User: The target is archease from Thermodesulfovibrio thiophilus: MSYQVIDVLGDVGLRAEGRSCEECFINAGLGLYSLITDLNLIEQKETKEFELSTETLEDLLVSFLNELIFIFDTSGFIGNSIEVDIENNIIKVKIHGEVFDPKKHERRLLVKAATYHNLVVKQKNNHWIAEIIFDI

The starting design is a 79-residue minibinder: QEVTQEELVNWVEELSEYFSEKFESTFSLIQNYLEYYKEKGKLSKSQVRQLIRRAAEAFKPYLSEEQLKEFIERFESLE

Backbone model:
């Protein structure tokens, strides 16, 4: 498990890590989903895919997480497995999961958006760290 | 006369305030870019693209298809 929930002045955030940029983004996405519900209760019935491009890795992380939030808000889809490919500031994502069912799944936090506040995406050797704060 | 990021931000902000009493959650995705612009004075091309996209999605229930098309076409040159 390579993500940790952090509190900053009443806001909720995540610190995610990985041995690659992709692994770090995967862990950030799973961290976000864990704020919303218990991922152990999610079944991988469906797959959702998307692709984004940006000018920086910081914008890419914010756009990626906000796309996950958007997909959940509009369709109820949420996953417990994420595949990520990042090349030339393009991210390709596959999410394995199901539509949230309030009879089966516990609703935890309402996550409104990933923000640019105190945003960090950095590499030291083969170790990647991302930190992001959410608007709840 | 070319459109500016300030015109885009002002347009989105005014409509967001007009509709805000109805949609707290969809509104938050837009607010990230409005707040970033107010703090930094400039959006990146990808941030502009995301602001236009998120605004069009948020306003879709309240604007006609023609109004949404005009919004997108007016500001897409900033992307």
């Amino acid at each position: 498990m390579s993500y940790q929930v952090i509190d900053v002045l009443g806001d909720v955030g995540l610190r995610a890590e990985g041995r690659s940029c992709e692994e770090c983004f995967i862990n950030a996405g799973l961290g976000l989903y864990s704020l919303i519900t218990d991922l152990n209760l999610i079944e991988q019935k469906e797959t959702k895919e998307f692709e984004l491009s940006t000018e920086t890795l910081e914008d890419l992380l914010v756009s990626f997480l906000n796309e996950l939030i958007f997909i959940f808000d509009t369709s109820g889809f949420i996953g417990n497995s994420i595949e990520v490919d990042i090349e030339n500031n393009i991210i390709k994502v596959k999410i394995h999961g199901e539509v949230f069912d309030p009879k089966k799944h516990e609703r935890r936090l309402l996550v409104k958006a990933a923000t640019y506040h105190n945003l960090v995406v950095k590499q030291k050797n083969n170790h990647w760290i991302a930190e992001i704060i959410f608007d709840i | 006369q070319e459109v500016t990021q300030e015109e885009l931000v002002n347009w989105v902000e005014e409509l967001s305030e007009y509709f805000s009493e109805k949609f707290e959650s969809t509104f938050s995705l837009i607010q990230n870019y409005l707040e970033y612009y107010k703090e930094k004075g400039k959006l990146s091309k990808s941030q502009v693209r995301q602001l236009i996209r998120r605004a069009a999605e948020a306003f879709k229930p309240y604007l006609s298809e023609e109004q949404l098309k005009e919004f997108i076409e007016r500001f897409e040159s900033l992307e």

How does it sit?

Model: It binds in the model through its second and third helices. Helix 2 lies against target Asn66, Phe70 and the stretch from Lys112 to Tyr116. Helix 3 hydrogen-bonds around target Glu55 and Asp59, and its Arg53 and Arg54 form salt bridges with target Glu67. All structures and outcomes here are computed predictions, untested by experiment.

User: What does p.Leu29Ile do to the binder?

Model: It makes a better predicted binder and becomes the template. In helix 2, Leu29 packs on target Asn66, Phe70 and Ala113; isoleucine keeps all but Phe70. Binder Ser25 gains packing on target Asp73, and binder Asn32 switches its hydrogen bond from target Ala114's backbone to Asp135. The branched shape may seat the helix better.

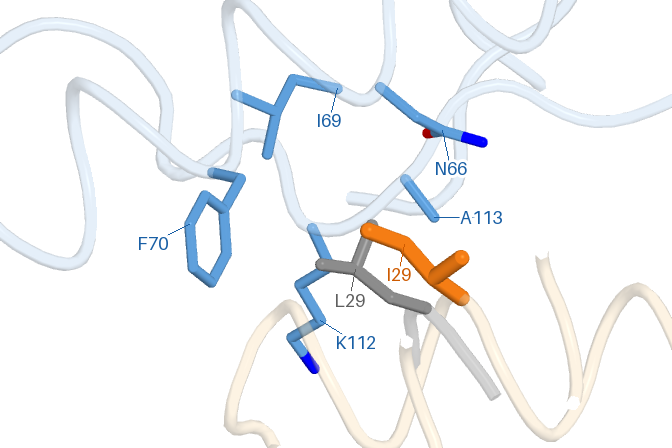
p.Leu29Ile near target Asn66, Phe70 and Ala113, with the old side chain gray, the new orange and target residues blue. Here and below, any dashes link polar atoms that lie close in one sampled model; some don't hold up in repeat predictions, and the text doesn't count them.

User: And p.Phe23Asp with p.Gln47Tyr?

Model: Predicted binding is greatly reduced, and no reliable pose emerges. The template's loop residue Phe23 rests on target Lys112, while Gln47 in helix 3 packs on target Asp59 and hydrogen-bonds to Tyr116. Losing the ring at 23 or crowding 47 could be responsible.

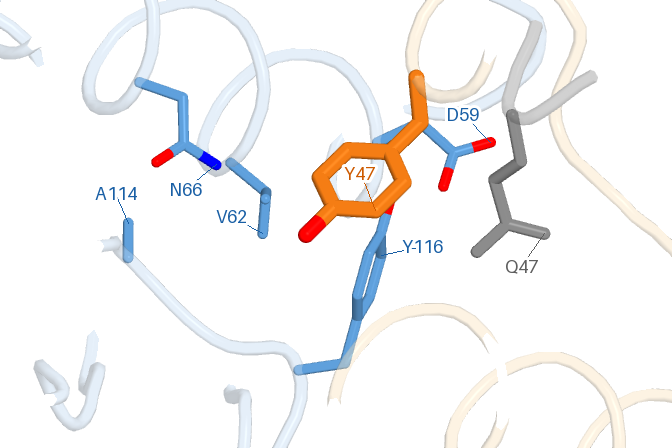
p.Gln47Tyr beside target Asp59 and Tyr116.

User: What about p.Glu57Lys?

Model: The calculation strongly disfavors it and cannot place the binder confidently. Glu57, in helix 3, packs on target Phe70. That contact alone doesn't explain the drop, though lysine may be repelled by the binder's nearby arginines.

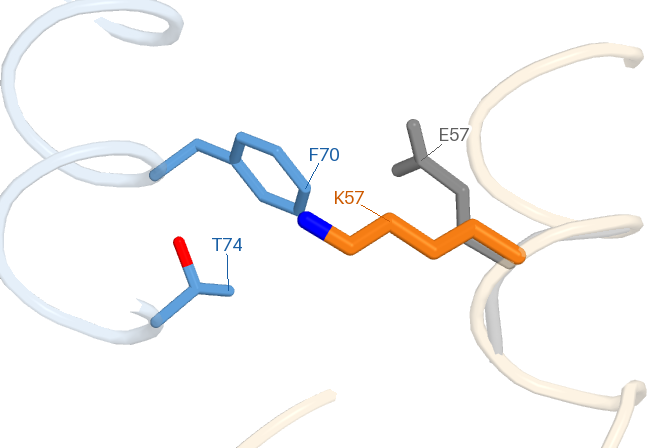
p.Glu57Lys overlaid on the template's pose, near target Phe70 and Thr74.

User: How does p.Ile29Asp with p.Tyr36Gln fare?

Model: This mutant is a much poorer predicted binder, with an uncertain pose. Ile29 packs on target Asn66 and Ala113, and Tyr36, further along helix 2, on target Tyr116. Burying a charge and removing an aromatic partner could both be costly.

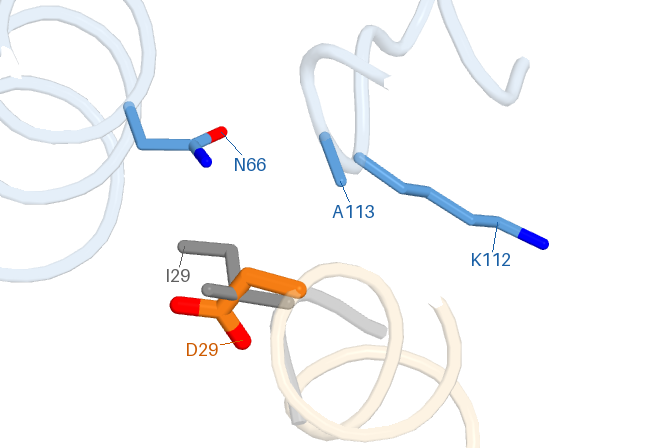
p.Ile29Asp overlaid on the template's pose, near target Asn66 and Ala113.

User: And p.Ile29Thr with p.Gln50Gly?

Model: Predicted binding is sharply reduced, leaving no dependable pose. Threonine branches like isoleucine but offers target Asn66 and Ala113 less nonpolar surface. Gln50 only grazes target Leu52 and Ser63, yet glycine may loosen helix 3. Either could matter.

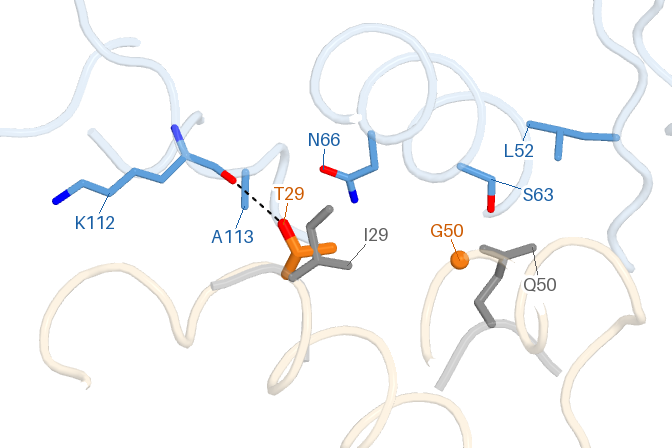
p.Ile29Thr and p.Gln50Gly with target Leu52, Ser63, Asn66 and Ala113.

User: What happens with p.Ser28Glu and p.Gln50Tyr?

Model: The pair is heavily disfavored by the calculation, and its placement is unclear. Ser28, in helix 2, lies against target Lys112. Glutamate might seem a natural partner for lysine, but it may be too bulky here, as may tyrosine beside target Leu52 and Ser63.

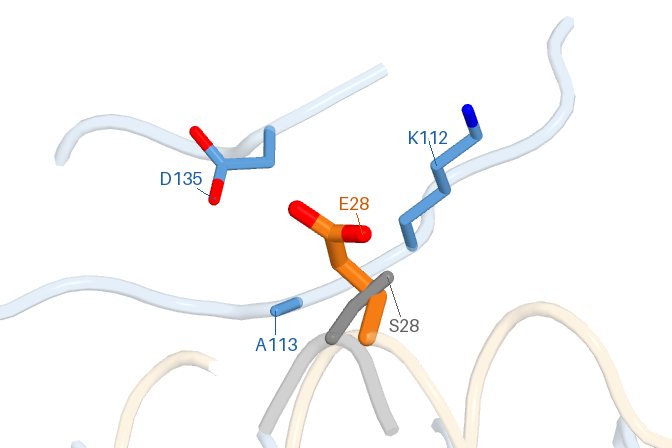
p.Ser28Glu near target Lys112, Ala113 and Asp135.

User: And p.Phe23Glu with p.Ser25Ala?

Model: They give a far poorer predicted binder, without a trustworthy pose. Phe23's ring no longer covers target Lys112, and helix 2 loses the Ser25 hydroxyl, which can hydrogen-bond to target Asp73. An acid at 23 may repel Asp73, but neither mutation is isolated.

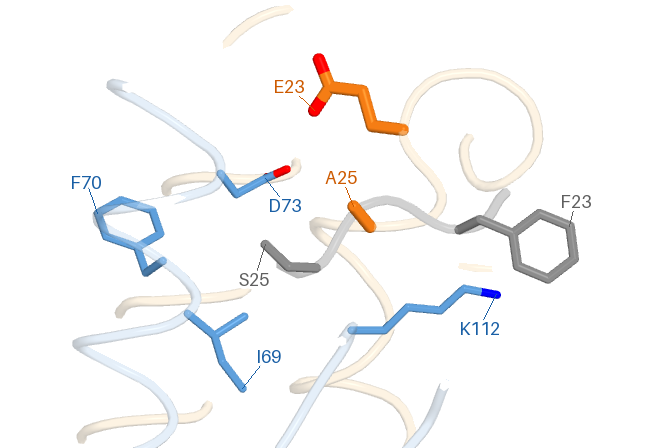
p.Phe23Glu and p.Ser25Ala overlaid on the template's pose, near target Asp73 and Lys112.

User: What does p.Arg54Glu do?

Model: Predicted binding is greatly reduced, and the model finds no convincing arrangement. Arg54, in helix 3, forms a salt bridge with target Glu67, so glutamate probably turns attraction into repulsion.

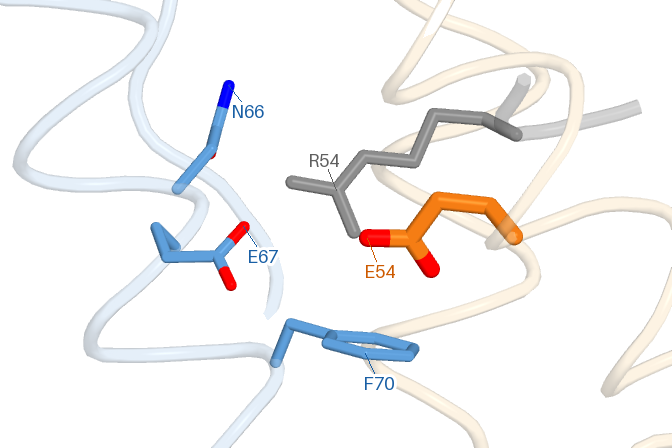
p.Arg54Glu near target Asn66, Glu67 and Phe70.

User: How about p.Ser28Ala with p.Glu79Ala?

Model: The calculation favors this mutant, so both mutations join the template. Ala28 packs on target Lys112 as serine does, the binder's terminal residue 79 makes no lasting contact either way, and binder Asn32 loses its bond to target Asp135. The contacts don't explain the gain; alanine's preference for helices may contribute.

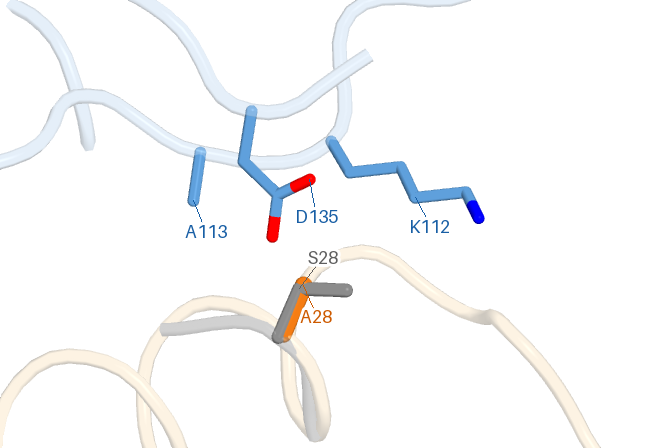
p.Ser28Ala beside target Lys112 and Ala113.

User: And p.Ser46Pro?

Model: It is a much poorer predicted binder, with no credible pose. Early in helix 3, Ser46 packs on target Thr54 and hydrogen-bonds to Glu55 and Asp59, with its backbone also bonding to Glu55. Proline lacks both the hydroxyl and the backbone NH, which likely dismantles this network.

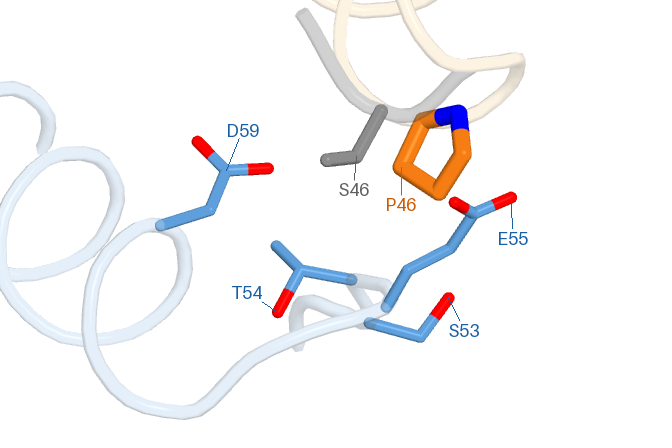
p.Ser46Pro near target Thr54, Glu55 and Asp59.

User: What about p.Ile29Leu with p.Arg49His?

Model: Predicted binding is reduced. Leu29 still packs on target Asn66 and Ala113, but the earlier shifts reverse: binder Ser25 stops packing on target Asp73, and Asn32 regains target Ala114's backbone. In helix 3, Arg49 reaches target Ser53's backbone and forms a salt bridge with Glu55; the shorter histidine holds neither. Both mutations may contribute.

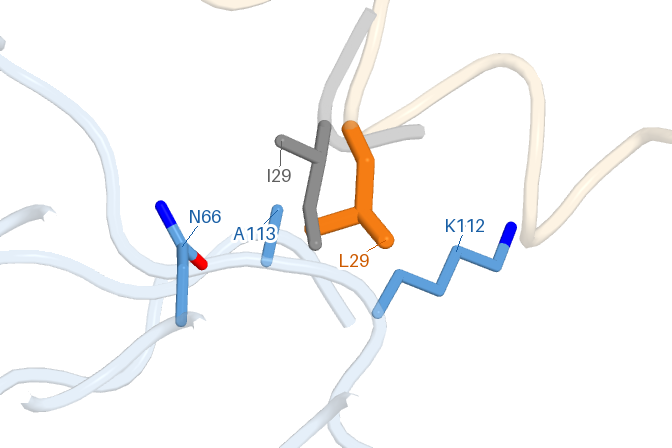
p.Ile29Leu beside target Asn66 and Ala113.

User: And p.Ser46Arg?

Model: The calculation strongly disfavors it, leaving the pose unresolved. Although target Glu55 and Asp59 are acidic, arginine is probably too long to reproduce serine's close hydrogen bonds with them.

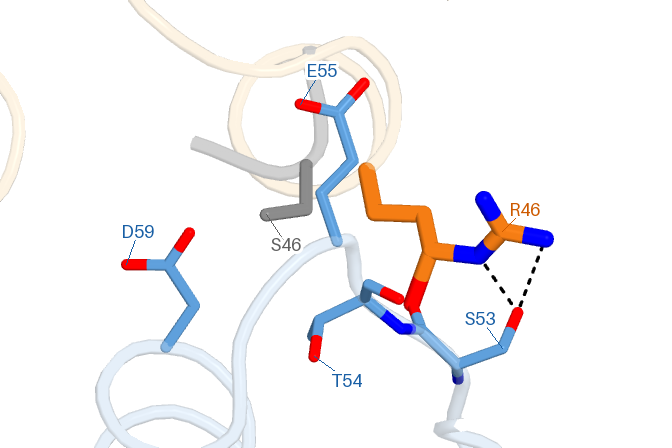
p.Ser46Arg near target Thr54, Glu55 and Asp59.

User: How does p.Asn32Gly with p.Arg49Ile fare?

Model: The mutant is a poorer predicted binder. Asn32, in helix 2, packs on target Thr115, whereas glycine only brushes Tyr116. Ile49 cannot make arginine's polar bonds to target Ser53 and Glu55, and binder Arg54 slips off target Phe70. The cost may be shared.

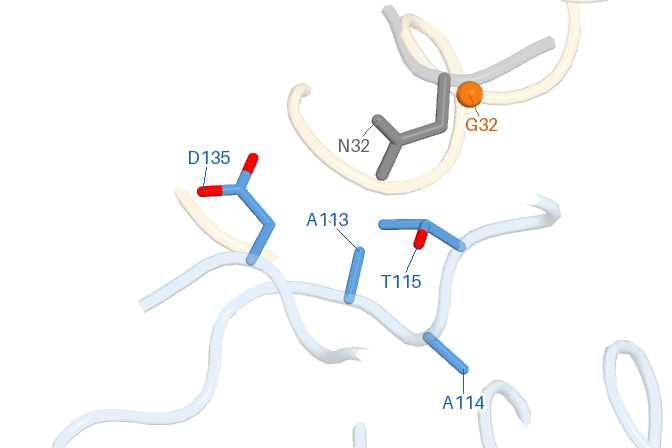
p.Asn32Gly near target Ala114, Thr115 and Asp135.

User: And p.Phe23Tyr with p.Arg54Tyr?

Model: Predicted binding is greatly improved, and this becomes the template. Phe23 by now only skims target Lys112, while Tyr23 packs on Asp73 and Thr74. Tyr54 keeps arginine's packing on target Phe70 and replaces the salt bridge with hydrogen bonds to Glu67's side chain and backbone.

Binder Glu24 gains a salt bridge with target Lys112, and Ser25 a bond to target Val111's backbone, although side-chain bonds from Ser25 to target Asp73 and Ser46 to target Asp59 disappear. A ring bearing a hydroxyl seems to suit these partly polar surfaces, but neither tyrosine can be credited alone.

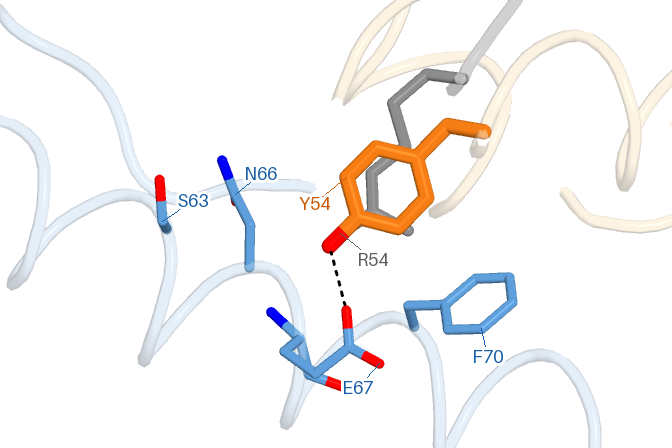
p.Arg54Tyr beside target Glu67 and Phe70.

User: What does p.Gln50Pro do?

Model: It is disfavored by the calculation. The faint contact with target Leu52 and Ser63 vanishes, as does a hydrogen bond from binder Ser44 to target Glu55. Proline probably distorts helix 3.

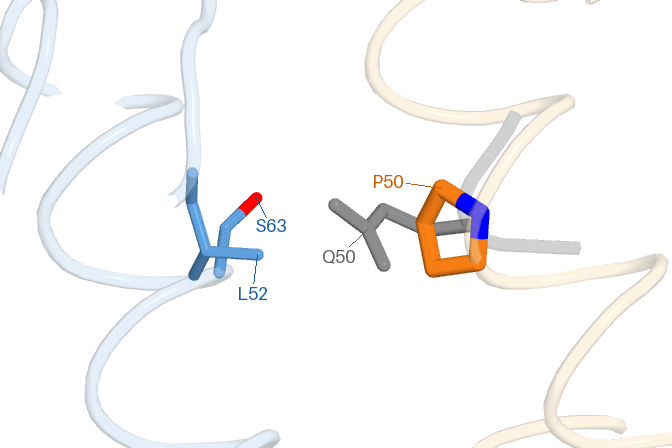
p.Gln50Pro near target Leu52 and Ser63.

User: And p.Tyr18Pro with p.Ser25Ala?

Model: Predicted binding is essentially unchanged, so the template stays. Position 18, in helix 1, has no stable target contact with either residue. Ala25 loses the bond to target Val111 but keeps its backbone bond to Asp73 and its packing on Asp73 and Lys112. The hydroxyl looks dispensable here, hinting that Glu23 is the problem in the earlier pairing.

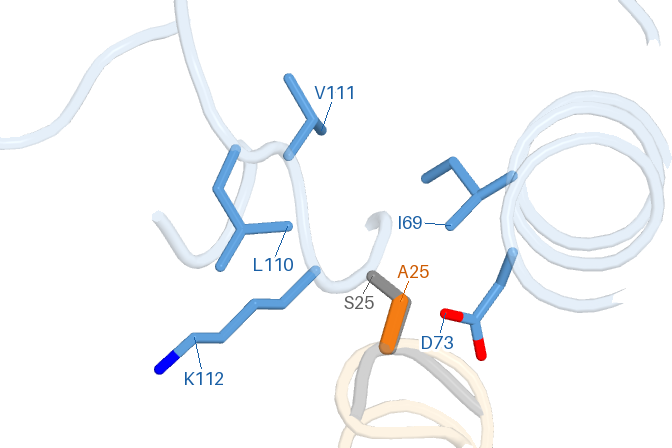
p.Ser25Ala near target Asp73, Val111 and Lys112.

User: Which design is best overall?

Model: The one carrying p.Phe23Tyr, p.Ser28Ala, p.Leu29Ile, p.Arg54Tyr and p.Glu79Ala, a far better predicted binder than the start, with a confidently modelled interface: QEVTQEELVNWVEELSEYFSEKYESTFAIIQNYLEYYKEKGKLSKSQVRQLIRYAAEAFKPYLSEEQLKEFIERFESLA

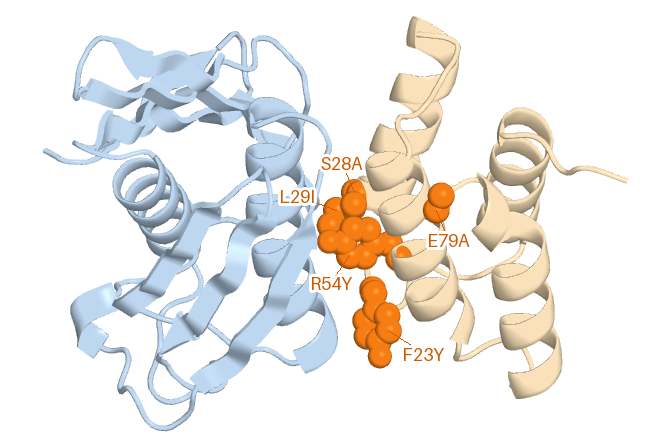
The final complex, with the target pale blue, the binder pale orange and side chains that differ from the start as orange spheres.

User: What does this target want from a binder?

Model: The predictions favor isoleucine at binder position 29, against target Asn66, Ile69 and Ala113, and small residues at 25 and 28, beside target Lys112. They favor tyrosines at 23 and 54 as a pair, covering target Asp73, Thr74, Glu67 and Phe70.

The best design also keeps polar anchors: Ser46 at target Glu55, Arg49 at Ser53, Arg53 at Glu67, Glu24 at Lys112 and Asn32 at Asp135. Binder Tyr36 and Gln47 meet target Tyr116, and Glu57 rests on target Phe70.

The calculation disfavors charge reversal at 54 or 57, proline at 46 or 50, and arginine at 46. Acids at 23, polar residues at 29 and replacements for Arg49 also look unfavorable, though they appear only alongside other mutations.